The target is a bacterial YCII-related domain-containing protein, possibly just one domain of it. The site spans helices, the loop joining them, and a nearby stretch of strand and loop.

Target sequence: MSDVTHYLYKIQPSRPEMLTHGPTPKEAEIVSQHFAYLKQLTEQGVVILAGRTLNTDESSFGIVILQADSETTARQVMNHDPAVKHEVMHAELFPYRIALMAQNDGP

The binder is a 117-residue nanobody, starting as: EVQLVESGGGLVQTGGSLRLSCTASGSNTNFYWMGWYRQVPGTQYELVAGILSDGSTNYEDSVKGRFTISRDNAKNTLYLQMNSLKPEDTGMYYCAGYNLPFNQVSWGQGTQVTVSS

The two are predicted to dock like this:
């Protein structure tokens, strides 16, 4: 049928206290690697958008919206995220449709 | 970007006191969480104390009652008051800040604390 070209993964801390009490040293290292991974993929155009909710209770979450030509490729991107790989965060992948997006991005 | 710069380390005798400071500069200095880590040579880093933007604090058990973390949001400065210092408090002390909008932890370069017996 229609080819799916976008995927979303929802990501949350495996330990909620990382947000309420601060990261452990290992968590801090991996969180920094996670940000660098997403920054690189965003610069490459693989990641369209990465962000997070600003609340700190257990309902908080991040999302990563990415382009991939298959679910297999999208899952590899998700599983290679350092936060997912080292289990500092857990993630779930969904096929995704960008229905609307604002175009005002300035110079 | 944000820079964290620590100061206030030094050499002190057992039972003495030091006050560490960490000043944040640059953009996005409104950290949700800030904290102090330390590393004793040859060991892993450990979290010494942390403070949330609402003022809530947490401490490692071995420093409770001796160390006090605080922040001055107007000066973008984090403090660690260290009293009743012991030789086992010797180490490199690092300031860290969690920048929630960017999901990033920023680190300072460290300041040495040495407690002589």
């Amino acid at each position: 049928m229609s080819d799916v070209t976008h995927y979303l993964y929802k990501i949350q801390p495996s330990r909620p206290e990382m947000l309420t009490h601060g990261p452990t040293p290992k968590e801090a290292e991996i969180v920094s690697q996670h940000f660098a991974y997403l920054k690189q993929l965003t610069e490459q155009g693989v990641v369209i958008l990465a962000g997070r909710t600003l609340n700190t209770d257990e309902s908080s979450f991040g999302i990563v919206i990415l382009q991939a030509d298959s679910e297999t490729t999208a899952r590899q991107v998700m599983n290679h995220d350092p936060a997912v790989k080292h289990e500092v965060m857990h993630a779930e992948l969904f096929p995704y449709r960008i229905a609307l997006m604002a175009q005002n991005d300035g110079p | 970007e944000v820079q964290l710069v620590e100061s206030g380390g030094g050499l002190v005798q057992t039972g003495g006191s030091l006050r560490l400071s960490c000043t944040a500069s640059g953009s996005n200095t409104n950290f949700y969480w800030m904290g102090w880590y330390r590393q004793v040579p040859g060991t892993q880093y450990e979290l010494v104390a942390g403070i949330l933007s609402d003022g809530s604090t947490n401490y490692e058990d071995s420093v409770k009652g001796r160390f006090t973390i605080s922040r001055d949001n107007a000066k973008n400065t984090l403090y660690l008051q260290m009293n009743s210092l012991k030789p086992e408090d010797t180490g490199m002390y690092y300031c860290a800040g969690y920048n929630l909008p960017f999901n990033q932890v920023s680190w300072g370069q460290g300041t040495q604390v040495t407690v002589s017996s």

Everything said here about structure and binding comes from computational prediction, not measurement. Numbering is sequential along each chain, without an antibody scheme. Each candidate is built from and compared with the parent sequence, the best design so far.

## Candidate 1: N103L

Is my colleague right that N103L weakens binding?

Prediction: No, binding is comparable. In CDR3, Asn103 hydrogen-bonds to target His34. Leucine cannot, and rests against target Leu19 instead. Binder Tyr98 gains a hydrogen bond to the target backbone while binder Val105 and Trp107 lose contacts, so the effects may cancel. Asn103 stays.

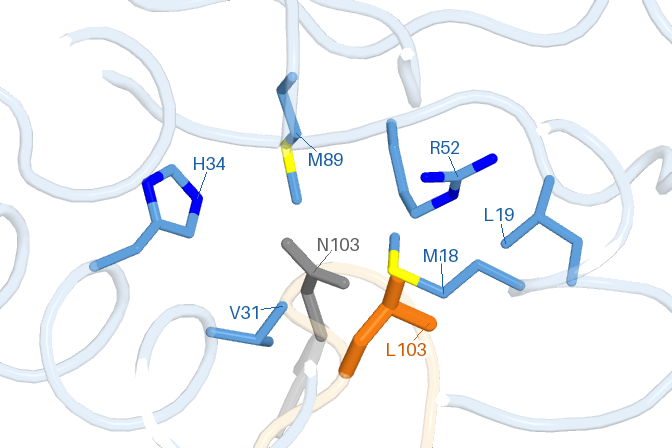
N103L near target Leu19, His34 and Arg52, with the old side chain gray, the new one orange and target residues blue. Only one of the repeated predictions is pictured each time, with dashes for its possible hydrogen bonds; some don't hold up in repeat predictions, and the text doesn't count them.

## Candidate 2: Y32H

Would Y32H disrupt binding?

Prediction: No, it enhances binding. In CDR1, Tyr32 hydrogen-bonds to the target's Leu19 backbone and Thr56. The smaller histidine keeps the Leu19 bond but gives up contact with Thr56, so the contacts alone don't explain the gain. Y32H is carried forward.

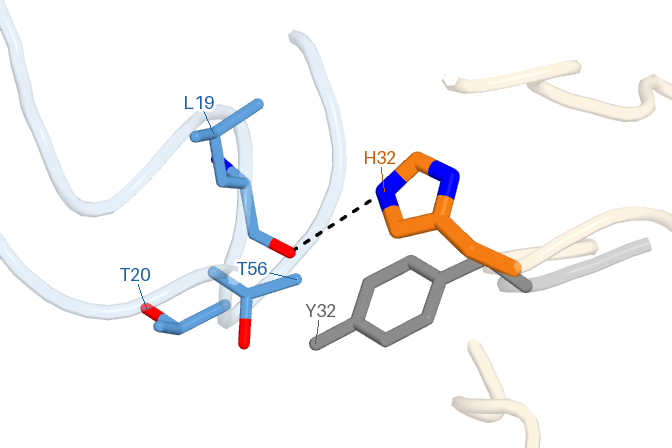
Y32H beside target Leu19, Thr20 and Thr56.

## Candidate 3: L100F

What happens if I introduce L100F?

Prediction: Binding decreases. Leu100 in CDR3 lies against target Arg52 and Leu54. Phenylalanine meets target Leu19 and Thr56 instead, with a backbone hydrogen bond to Arg52. Binder His32 loses its bond to Leu19, perhaps crowded by the ring. Leu100 stays.

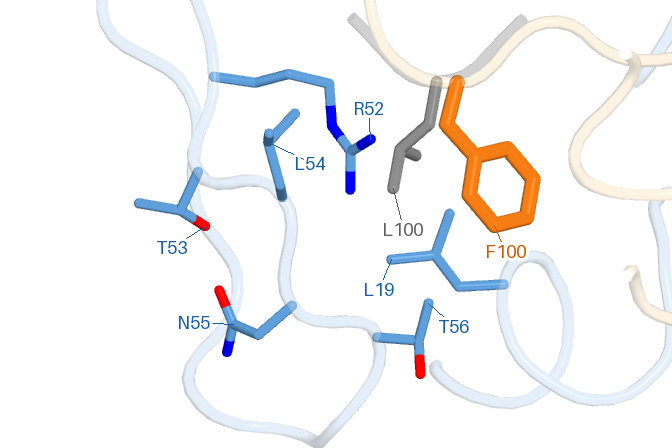
L100F among target Leu19, Arg52, Leu54 and Thr56.

## Candidate 4: L100G

Would you expect L100G to help the binder engage?

Prediction: No, engagement seems unaffected. Glycine only grazes target Leu19 and Arg52, and some neighbouring packing is lost. The loop appears to compensate: binder Asn99 gains a backbone hydrogen bond to target Arg52, and binder Pro101 moves onto target Arg52 and Met89. The parent sequence stands.

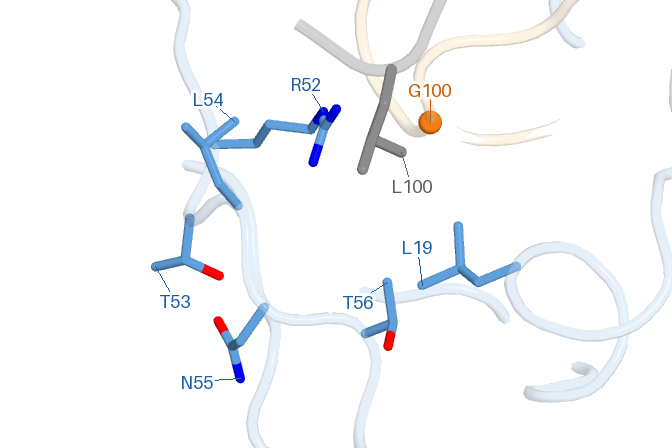
L100G with target Leu19, Arg52 and Leu54.

## Candidate 5: F102L+Q104N

Is F102L+Q104N favourable for binding?

Prediction: Yes, favourable. Both CDR3 side chains shrink yet stay against target Phe35, and binder Asn103 gains contact with target Arg52. Smaller residues may let the loop settle more snugly, though neither change can be credited alone. Both are carried forward.

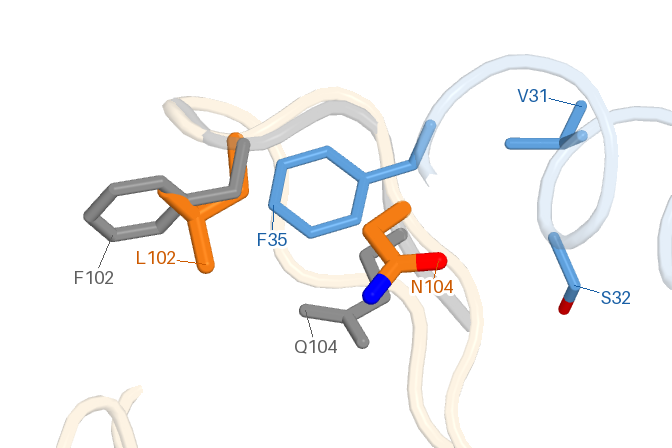
F102L+Q104N near target Val31, Ser32 and Phe35.

## Candidate 6: L100D

Does L100D bind more poorly than the parent sequence, as my colleague suspects?

Prediction: Yes, far more poorly. Leu100 rests on target Arg52 and Leu54, but the aspartate variant cannot be placed reliably, so its contacts are unknown. A negative charge near arginine sounds attractive, yet burying it may cost more than it returns. The change is dropped.

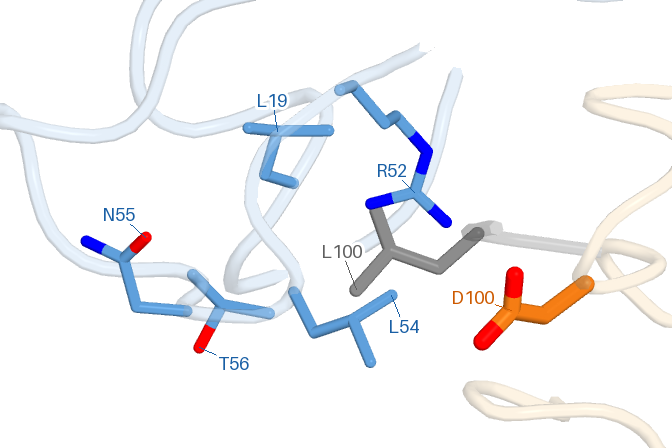
L100D with target Leu19, Arg52 and Leu54.

## Candidate 7: P101V

Would P101V disrupt binding?

Prediction: No, binding looks undisturbed. Proline and valine are similarly sized and nonpolar, and both touch target Leu54 from this CDR3 position. Proline's rigid ring therefore seems dispensable, but the parent sequence stands.

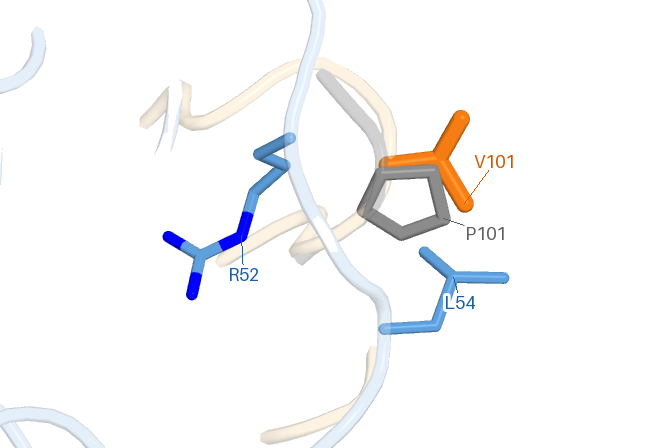
P101V beside target Arg52 and Leu54.

## Candidate 8: P101A

Suppose I introduce P101A: what happens to binding?

Prediction: Binding increases. Where binder Pro101 presses on target Leu54, alanine only brushes it and target Arg52. The benefit may come from less bulk, letting the rest of CDR3 sit comfortably. P101A joins the parent sequence.

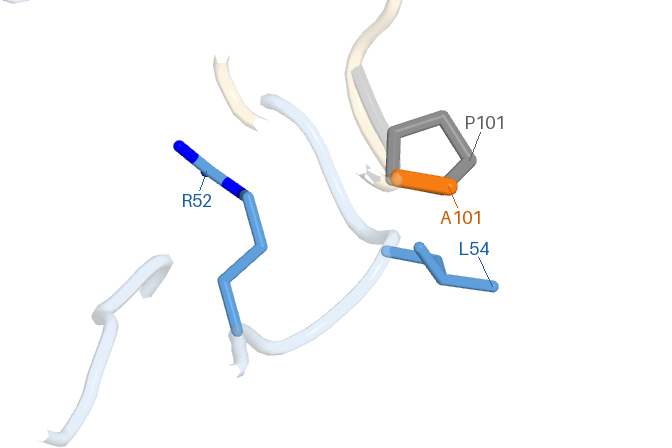
P101A beside target Arg52 and Leu54.

## Candidate 9: H32M

Should H32M help the binder engage?

Prediction: No, it should hinder engagement. In the current parent sequence, His32 hydrogen-bonds to the target's Leu19 backbone and also touches Thr56. Methionine merely leans on Leu19. Tyrosine and histidine can both donate that hydrogen bond, so its loss is a plausible cause. His32 stays.

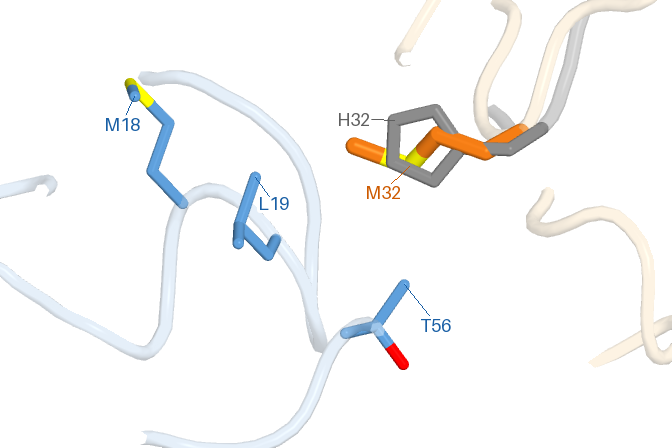
H32M near target Met18, Leu19 and Thr56.

## Candidate 10: W33I+A101W

Could you say whether W33I+A101W favours binding?

Prediction: It is strongly unfavourable. Trp33 in CDR1 covers target Gly22 and Pro23, whereas isoleucine reaches only Gly22. In CDR3, the bulky Trp101 lands on target Leu54, which binder Leu100 no longer touches. Binder His32 also loses its hydrogen bond. Either change could be responsible, and neither is kept.

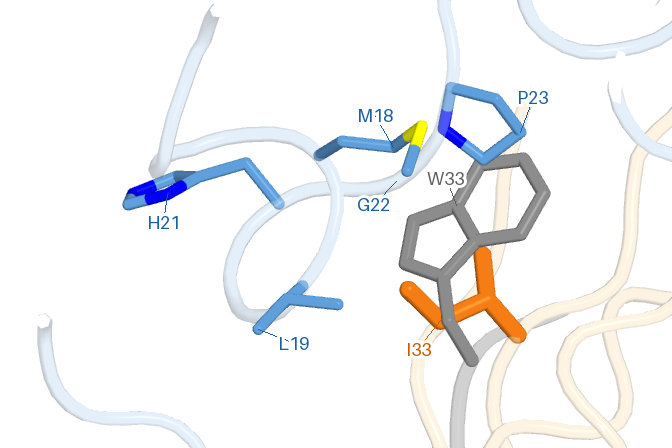
W33I beside target His21, Gly22 and Pro23.

## Candidate 11: L52R

My colleague thinks L52R weakens binding. Is that so?

Prediction: Yes, binding is weaker. Both leucine and arginine contact target Thr20 from this CDR2 position, and the binder even gains contacts elsewhere, so the contacts leave the decline unexplained. Partly burying a charge is one possibility. Binder Leu52 stays.

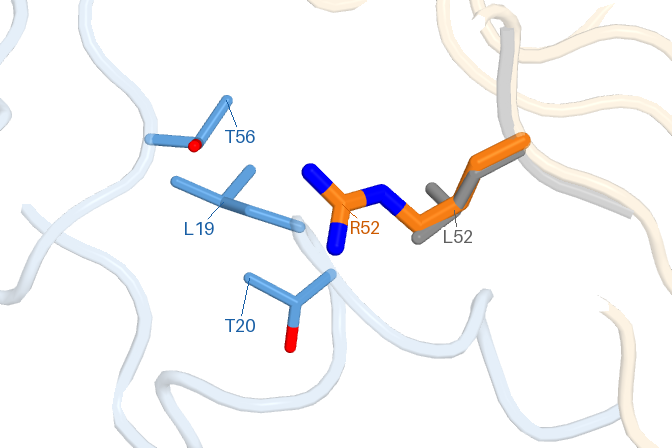
The binder's L52R near target Leu19, Thr20 and Thr56.

## Candidate 12: L102V

Would L102V disrupt binding?

Prediction: Yes, severely. Valine still meets target Phe35, as leucine does, while binder Glu1 loses a salt bridge to target Lys39. The local contacts hardly explain so large a drop, though a shorter, beta-branched side chain may fit the ring less well. Leu102 stays.

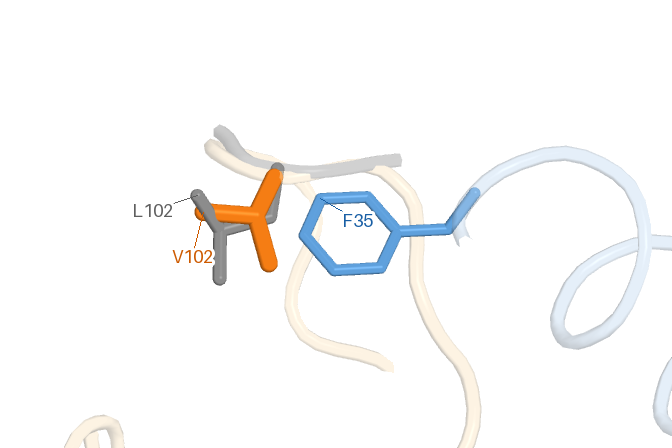
L102V next to target Phe35.

## Candidate 13: A101L

What does introducing A101L do to binding?

Prediction: Binding decreases sharply. Leucine makes fuller contact with target Leu54 than alanine does, and the salt bridge from binder Glu1 to target Lys39 again disappears. Alanine outperforms proline, valine matches proline, and leucine fares badly, which suggests limited room here. Ala101 stays.

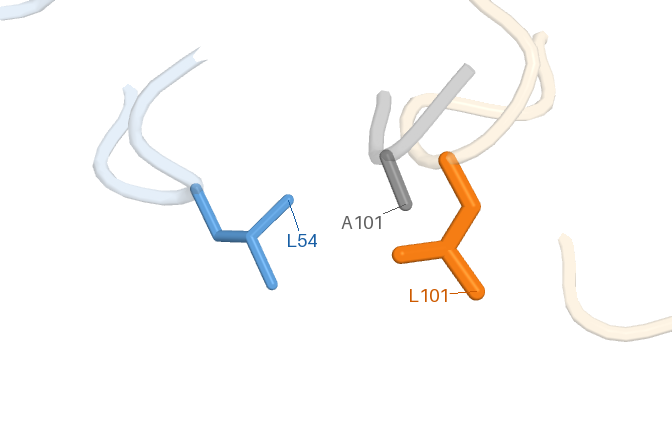
A101L next to target Leu54.

## Candidate 14: N58S+Y98G

Would you expect N58S+Y98G to help engagement?

Prediction: No, it should hinder it greatly. Asn58 in CDR2 only skims target His21, while Tyr98 in CDR3 nestles against target Met18, Leu19 and Pro23. Losing that ring could leave a cavity, but the changes come together and no trustworthy model of the complex emerges, so the cause is uncertain. Neither is kept.

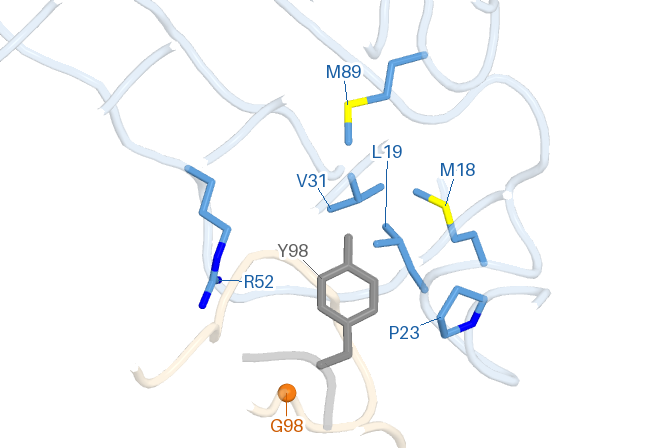
Y98G among target Met18, Leu19, Pro23 and Arg52.

## Candidate 15: W33F

Is W33F a favourable change?

Prediction: Yes, favourable. Phenylalanine keeps tryptophan's contacts with target Gly22 and Pro23 and adds His21, so a smaller flat ring may suit this loop better. Binder Tyr98 also trades packing against target Met18 and Pro23 for a hydrogen bond to target Arg52. W33F is carried forward.

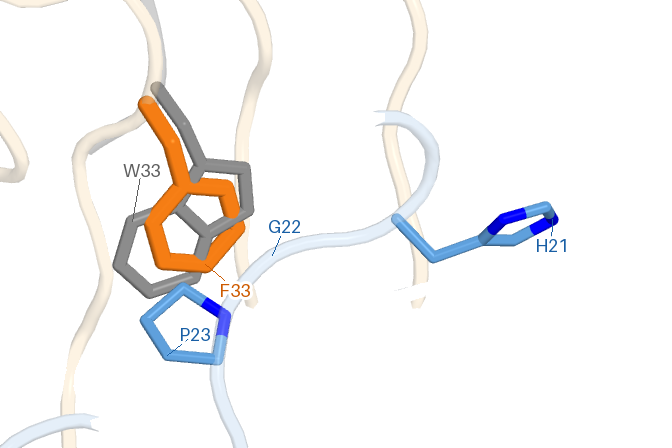
W33F against target His21, Gly22 and Pro23.

## Candidate 16: L100Q

Is it true that L100Q binds more poorly than the parent sequence?

Prediction: Yes, it does. Glutamine gives up leucine's packing against target Arg52 and Leu54, instead hydrogen-bonding to the target's Leu19 backbone and, through its own backbone, to Arg52. Binder Asn58 and Tyr98 lose their hydrogen bonds, so the new bonds may not repay the disturbance. Leu100 stays.

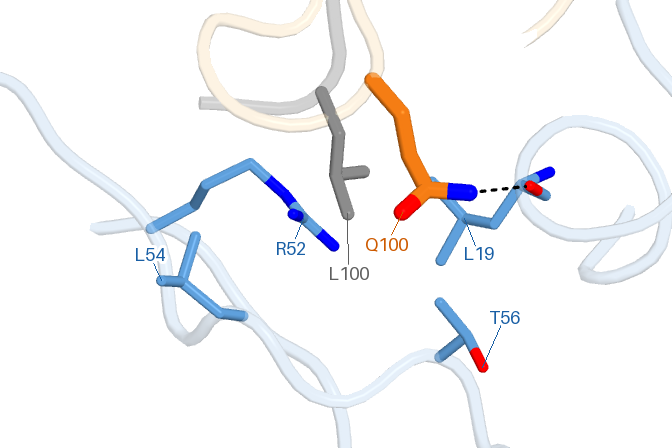
L100Q among target Leu19, Arg52, Leu54 and Thr56.

## What this target wants

The best design carries Y32H+W33F+P101A+F102L+Q104N. It is predicted to bind far better than the starting nanobody, with a confidently modelled interface.

Final sequence: EVQLVESGGGLVQTGGSLRLSCTASGSNTNFHFMGWYRQVPGTQYELVAGILSDGSTNYEDSVKGRFTISRDNAKNTLYLQMNSLKPEDTGMYYCAGYNLALNNVSWGQGTQVTVSS

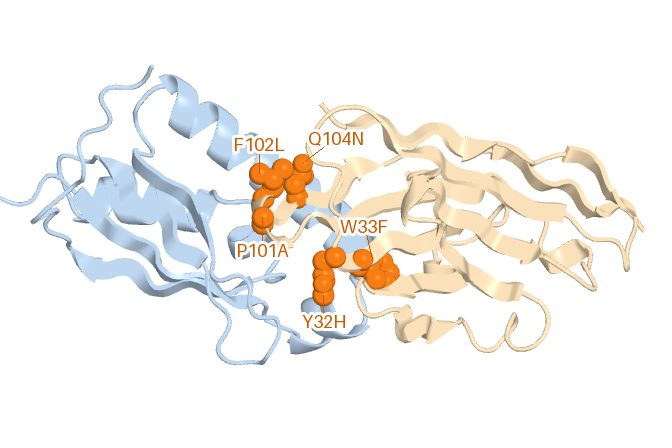
The final complex, with the target pale blue, the binder pale orange and side chains that differ from the start as orange spheres.

Along the target's Leu19 to Pro25 stretch, the predictions favour compact rings in CDR1: a hydrogen-bonding histidine at binder position 32 and phenylalanine at 33. Binder Leu52 covers target Thr20, and binder Tyr98 links target Leu19 and Arg52. Binder Tyr37 and Asn58 hydrogen-bond to the target backbone, and Tyr45, Val105 and Trp107 add packing from the binder side, though none of these, nor Tyr98, is tested alone.

In CDR3, the predictions favour leucine at 100 against target Arg52 and Leu54, although glycine is tolerated, and a small alanine at 101. Binder Leu102 and Asn104 together suit target Phe35. Binder Asn103 hydrogen-bonds to target His34 and Arg52, though leucine does about as well there in the starting design.

The predictions argue against bulk at binder position 101, valine at 102, methionine at 32, arginine at 52, and phenylalanine, glutamine or especially aspartate at 100. Every retained change makes a side chain smaller, but shrinking does not always help: the models favour modest trimming that preserves close packing and hydrogen bonds to the target backbone.